The target was an SCP2 domain-containing protein from Bacillaceae.

Target sequence: MDLDFFAEKMNNAHFIQPLLPNENLRIEFFVKNINKKSTLVLQKGNCHISSDDEFFHVQIIGEEKHFQDCFHSPIRLLQLVKLGAMEAKGSFRNILRIESLIQLCK

Starting minibinder sequence: MKSVMEKILEEAVKIAKANGVNFLTEERLKGLRKVIKVLFGANPTEEQAKEIVDWFNEAVKRKPKQLKDLLDSFVELHKLEEAAKN

The predicted pose of the binder on its target:
Amino acid sequence: MDLDFFAEKMNNAHFIQPLLPNENLRIEFFVKNINKKSTLVLQKGNCHISSDDEFFHVQIIGEEKHFQDCFHSPIRLLQLVKLGAMEAKGSFRNILRIESLIQLCK
Amino acid sequence: MKSVMEKILEEAVKIAKANGVNFLTEERLKGLRKVIKVLFGANPTEEQAKEIVDWFNEAVKRKPKQLKDLLDSFVELHKLEEAAKN
Repeated sequence: MDLDFFAEKMNNAHFIQPLLPNENLRIEFFVKNINKKSTLVLQKGNCHISSDDEFFHVQIIGEEKHFQDCFHSPIRLLQLVKLGAMEAKGSFRNILRIESLIQLCK
Repeated sequence: MKSVMEKILEEAVKIAKANGVNFLTEERLKGLRKVIKVLFGANPTEEQAKEIVDWFNEAVKRKPKQLKDLLDSFVELHKLEEAAKN
């Protein structure tokens, strides 16, 4: 999982821009098997990895292999959650937004 | 007089037809309505309508399989939200 590449892809894909939120949306990705946390900020024209991780609107938790599936295979984030492979915390609408962006970037 | 949302959905049907896409069923139109409400807003303006139609046109041309899957996900959201009201 390469969040910098994902953020760059979203910033450069013209057809993705209308789907980005009007206000900053902060998503923490916690890769629990290697104890690594990263916060992605979704913002029109400036999706980036935050240098500040004080809060998040959505938290996505899982093993490294399931993050790989989430970003690089056809399986959807919420399918991985239903299988118990990953957890997603936050408003359902915000979780669906990040799922949608991941799917359209595949 | 048709709402802006209904105008968008009608344009989406025309775009799907023009591109030879047959997956935009009535159920997936409900999904598209939900996509618009969640990602763009429940009451899109005429200006937003142009943006949404343009987005749909690019999505159907560039990522039709991903678009189909996206619409199915939002059909599922719609069903979950309707169940929660009861």

All structures and binding changes described here were predicted by computation, and none was measured.

The first round modeled L39D/E51F/F74T, which appeared to impair binding severely. In the starting binder, L39 on helix 2 lay against target L19 and R97, E51 on helix 3 against target P18, and F74 on helix 4 against target L96. The variant could not be placed reliably on the target. Exchanging two hydrophobic contact residues for polar ones was a likely cause, although the three mutations were not separated. The starting design remained the parent sequence.

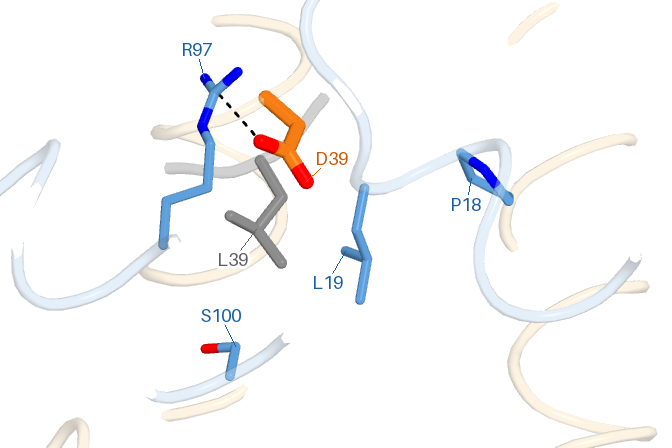
Binder L39D near target P18, L19, R97 and S100, with the old side chain in gray, the new one in orange and target residues in blue. Throughout, dashed lines are the polar contacts of just the one model drawn; some don't hold up in repeat predictions, and the text doesn't count them.

In round 2, the Q66E variant's predicted grip on the target was looser than before. Binder Q66, on helix 4, had rested against target Q103. Glutamate has nearly the same shape, which suggested that the added charge was responsible, but there was no dependable bound structure to show how. The mutation was dropped.

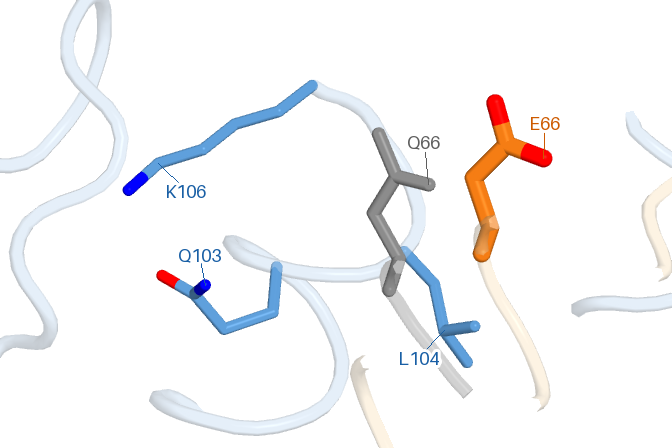
Binder Q66E with target Q103, L104 and K106.

The W55Y change in round 3 was predicted to hurt binding. Binder W55, on helix 3, had contacted target F15 and L19, whereas the tyrosine variant's binding mode was uncertain. Tyrosine kept an aromatic ring, but its hydroxyl may have been poorly suited to these nonpolar neighbors. The parent sequence was retained.

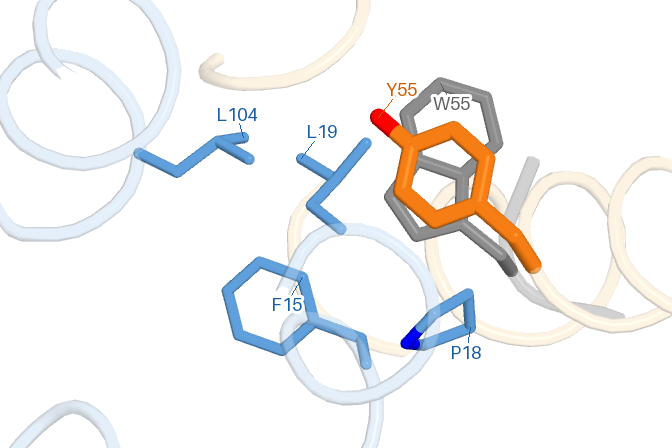
Binder W55Y with target F15, P18, L19 and L104.

With F40D/K63R/E81N swapped in for round 4, the design ended up a far weaker predicted binder and was set aside. Binder F40 had covered target P18 and L19, the binder's loop residue K63 had touched target F15 and hydrogen-bonded to the backbone of target K106, and binder E81 had formed a salt bridge with target R93. No trustworthy arrangement emerged for the variant. Hydrophobic packing, a hydrogen bond and a charge pair were all put at risk together, so the loss could not be assigned to any one of them.

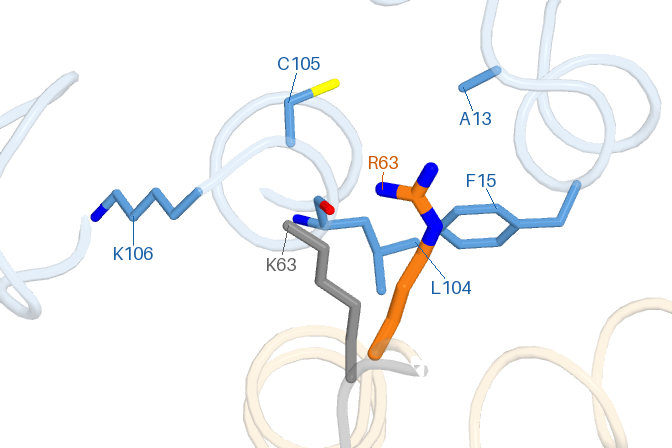
Binder K63R, with the variant laid onto the earlier design's pose, near target F15, L104 and K106.

Next to the parent sequence, the V38Y/F40N/E58Y variant of round 5 was predicted to bind worse. Binder V38 had leaned on target R93, F40 on target P18 and L19, and E58 on target F15. The new contacts could not be established. A polar asparagine was plausibly a poor partner for proline and leucine, though either bulky tyrosine might also have contributed. None of the three was kept.

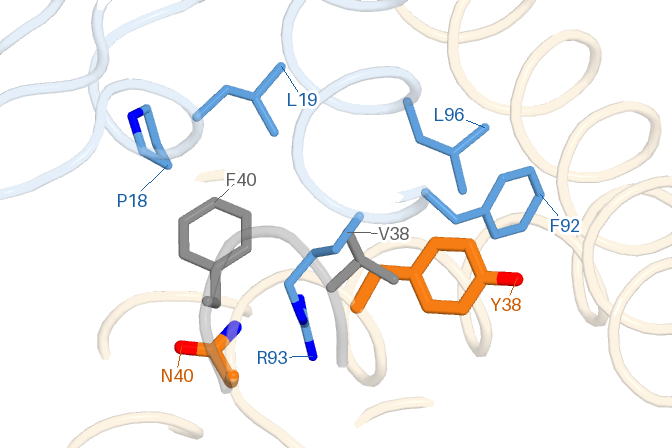
Binder V38Y/F40N with target P18, L19, F92, R93 and L96.

Round 6 modeled F40V alone, and it appeared to impair binding. The variant had no well-defined position on the target. Valine preserved the hydrophobic character of this helix 2 site, but was perhaps too short to cover target P18 and L19 as the phenylalanine ring had. The binder kept F40.

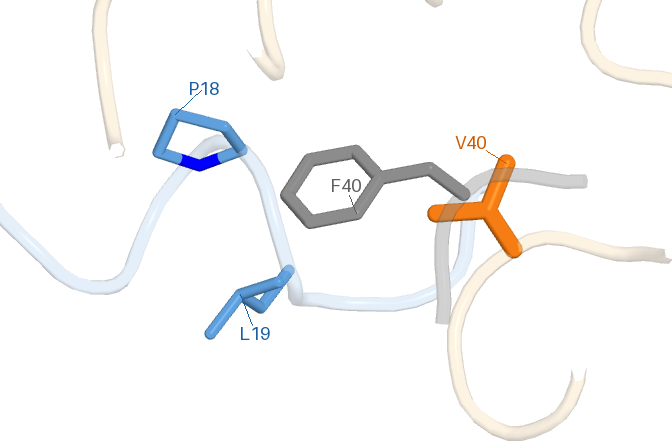
Binder F40V with target P18 and L19.

In round 7, the L39E variant's computed hold on the target was looser than that of the parent sequence. Binder L39 had packed against target L19 and R97. Glutamate could in principle pair with the arginine, but no reliable complex supported this, and placing a charge beside target L19 probably carried a cost. The mutation was not carried forward.

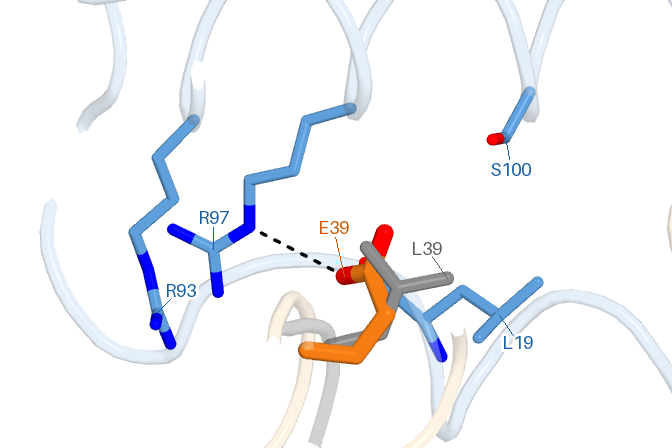
Binder L39E with target L19, R93, R97 and S100.

The W55F change in round 8 was predicted to help binding greatly. Binder F55 kept the tryptophan's contacts with target F15 and L19 and also reached target L104. Elsewhere, binder D69 gained a salt bridge with target R76 and binder L77 met target R93, while binder F40 lost contact with target L19. Taken with W55Y, this suggested that the site preferred a wholly nonpolar ring, smaller than tryptophan and without tyrosine's hydroxyl. The variant became the parent sequence.

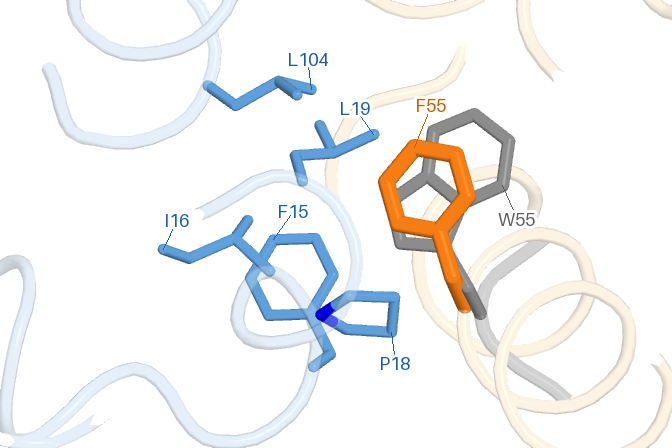
Binder W55F with target F15, I16, P18, L19 and L104.

Swapping in L39F in round 9 gave a far stronger predicted binder. In the current parent sequence, binder L39 touched only target L19, whereas F39 spanned target L19, R97, S100 and L101. The neighboring binder V38 traded its packing against target R93 for a backbone hydrogen bond to that residue and a contact with target L96, and binder F40 regained target L19. The larger ring seemed to fill space that leucine had left open. L39F was carried forward alongside W55F.

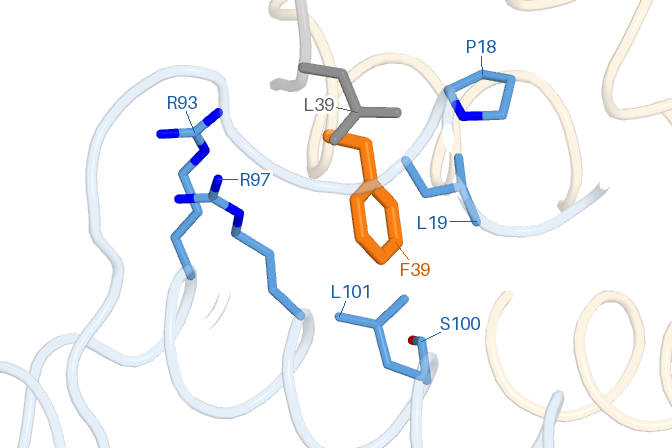
Binder L39F with target L19, R93, R97, S100 and L101.

Compared with this parent sequence, the V38Y/F55T/L67V variant of round 10 was predicted to bind far worse. Binder T55 still touched target F15 and P18 but had lost the phenylalanine's contacts with target L19 and L104. Binder Y38 preserved the backbone hydrogen bond to target R93, and binder position 67 only grazed target L104 as either leucine or valine. Removal of the ring at position 55 was the most plausible cause, although it was not tested alone. The variant was discarded.

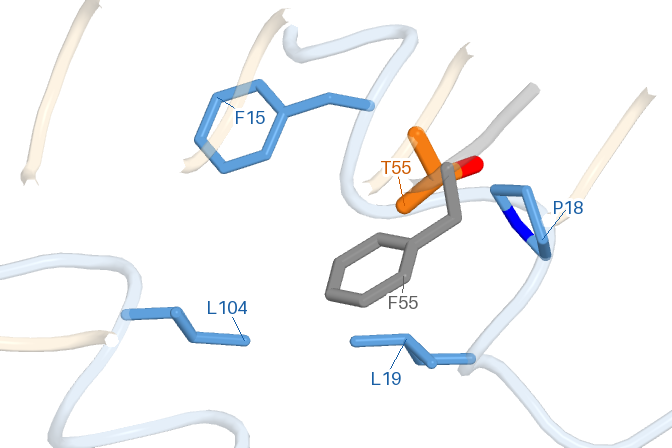
Binder F55T with target F15, P18, L19 and L104.

Round 11 modeled S73D, which appeared to leave binding essentially unaffected. Binder S73, on helix 4, had lain against target R76. The aspartate formed a salt bridge with that arginine and touched target L96, but also came close to the negatively charged target E99. Attraction and repulsion may have roughly canceled, and the backbone hydrogen bond from binder V38 to target R93 was lost as well. The parent sequence was unchanged.

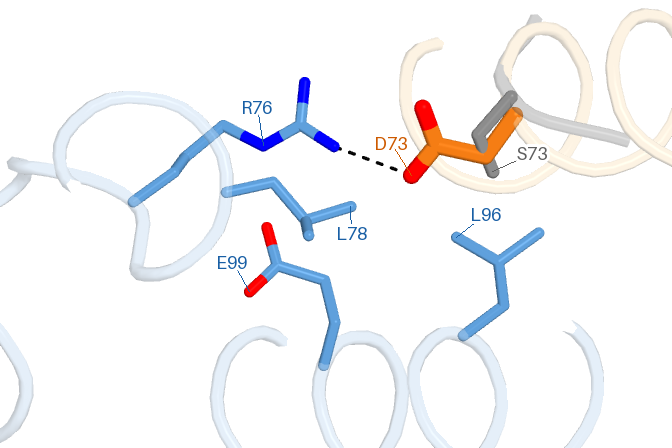
Binder S73D, with the old binder laid onto the new pose, near target R76, L78, L96 and E99.

In round 12, the E58L variant's modeled grip was looser than before. Both side chains at this helix 3 position contacted target F15, and the only contact lost was between binder S73 and target R76. The contacts did not clearly explain the result, since leucine would ordinarily suit a phenylalanine neighbor. The binder kept E58.

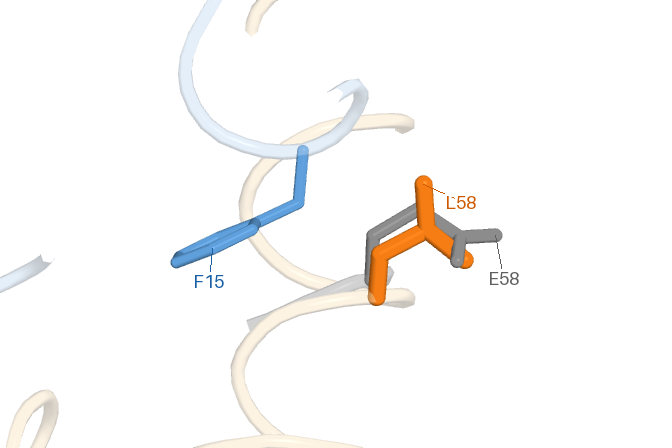
Binder E58L with target F15.

The F39E change in round 13 was computed to hurt binding. Binder E39 stayed against target L19 and formed a salt bridge with target R97, but gave up the ring's contacts with target S100 and L101. Binder F40 also lost target L19. In agreement with L39E, hydrophobic bulk seemed to be worth more here than a charge pair, and F39 was retained.

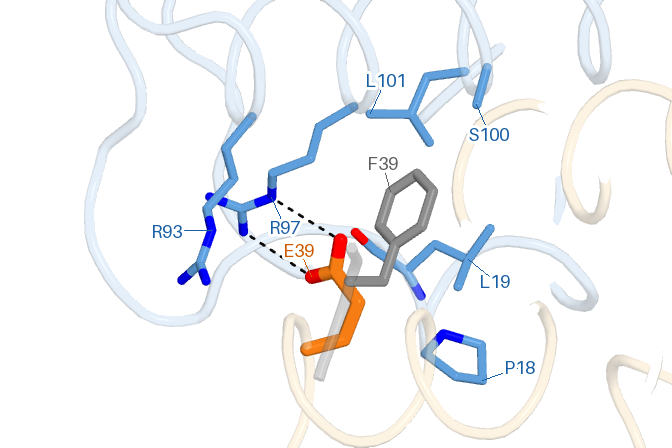
Binder F39E with target L19, R93, R97, S100 and L101.

With Q66E swapped in again for round 14, the design was predicted to bind much like the parent sequence. Binder Q66 now lay against target L104 and K106, whereas E66 contacted target Q103, and other contacts were both gained and lost. The mutation had been unfavorable in round 2, so its effect evidently depended on the rest of the interface, with binder F39 and F55 perhaps making it easier to tolerate. It was not adopted.

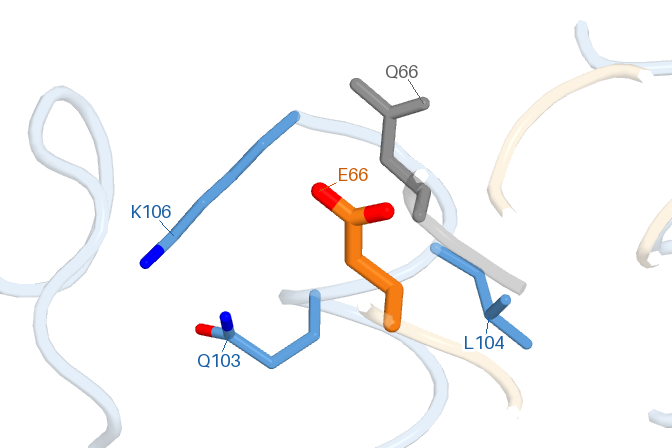
Binder Q66E beside target Q103, L104 and K106.

Next to the parent sequence, the V35F/K37E/S73D variant of round 15 was predicted to bind better. Binder V35, on helix 2, had made no consistent target contact, but F35 reached target L19. Binder position 37 only brushed target R93 before and after its charge reversal, and binder D73 again paired with target R76 and touched target L96. Because S73D alone had been neutral, the gain probably involved the added ring, a more favorable charge near target R93, or the mutations acting together. All three entered the parent sequence.

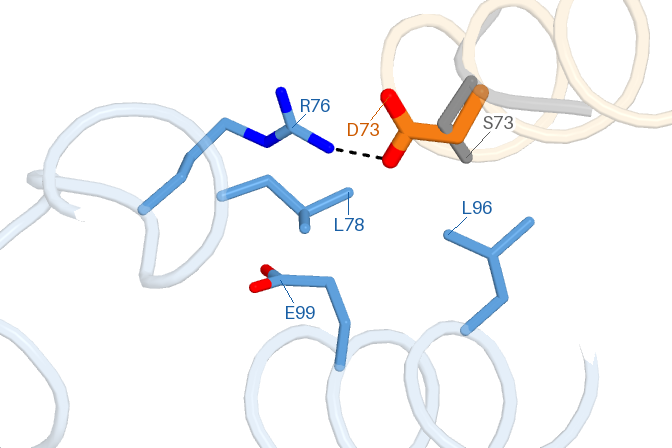
Binder S73D beside target R76, L78, L96 and E99, with the old binder laid onto the new pose.

Round 16 modeled F40I, and it appeared to leave binding about the same. Binder F40 had covered target P18 and L19, whereas I40 only skimmed P18. Binder F39 gained target L101 and binder F55 gained target I16, while binder E76 lost its salt bridge with target K82 and its contact with target F92. The contrast with F40V might have reflected the larger size of isoleucine, or the coverage of target L19 by the three added phenylalanines. The parent sequence was retained.

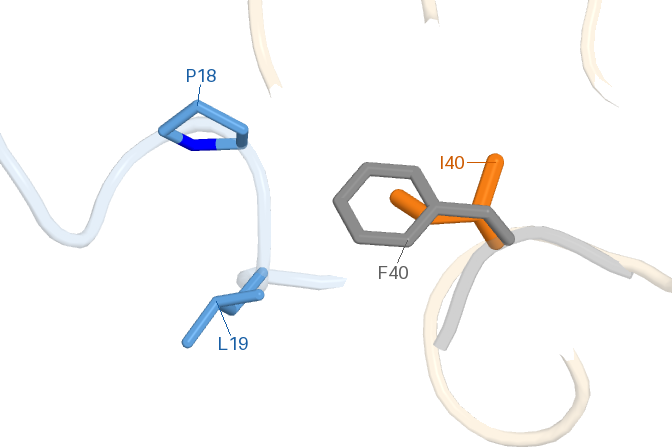
Binder F40I with target P18 and L19.

The best design in the series was the round 15 variant, which differed from the start by V35F/K37E/L39F/W55F/S73D. It was predicted to bind far better than the starting design, and its interface was modeled with confidence.

Final sequence: MKSVMEKILEEAVKIAKANGVNFLTEERLKGLRKFIEVFFGANPTEEQAKEIVDFFNEAVKRKPKQLKDLLDDFVELHKLEEAAKN

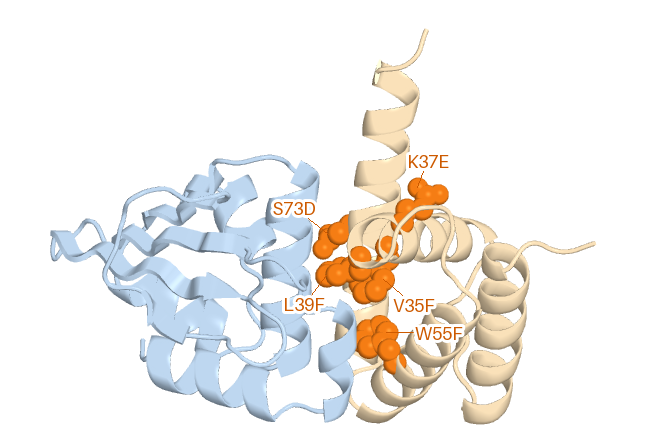
The whole final complex, with the target in pale blue, the binder in pale orange and the side chains that differ from the start as orange spheres.

Overall, the predictions favored nonpolar aromatic side chains gathered around target L19. The clearest preferences were for phenylalanine at binder position 55, facing target F15, L19 and L104, and at position 39, facing target L19, R97 and S100. Binder F35 and F40 completed this cluster, although F35 was never tested alone and position 40 tolerated isoleucine once the other rings were present. Along binder helix 4, the hydrophobic L70, F74, L77 and L80 covered a target surface that included F92, L96 and L104, while the acidic D73, E76 and E81 paired with target R76, K82 and R93, respectively. Of these helix 4 residues, only D73 was examined in isolation, and it was neutral.

The predictions disfavored glutamate at binder position 39 even when it formed a salt bridge, as well as tyrosine at 55, leucine at 58 and, in the starting design, valine at 40 and glutamate at 66. Combinations that put small polar residues at 39, 40 or 55 also fared poorly. For this target, well-fitted hydrophobic packing was a more dependable route to better predicted binding than an added charge pair.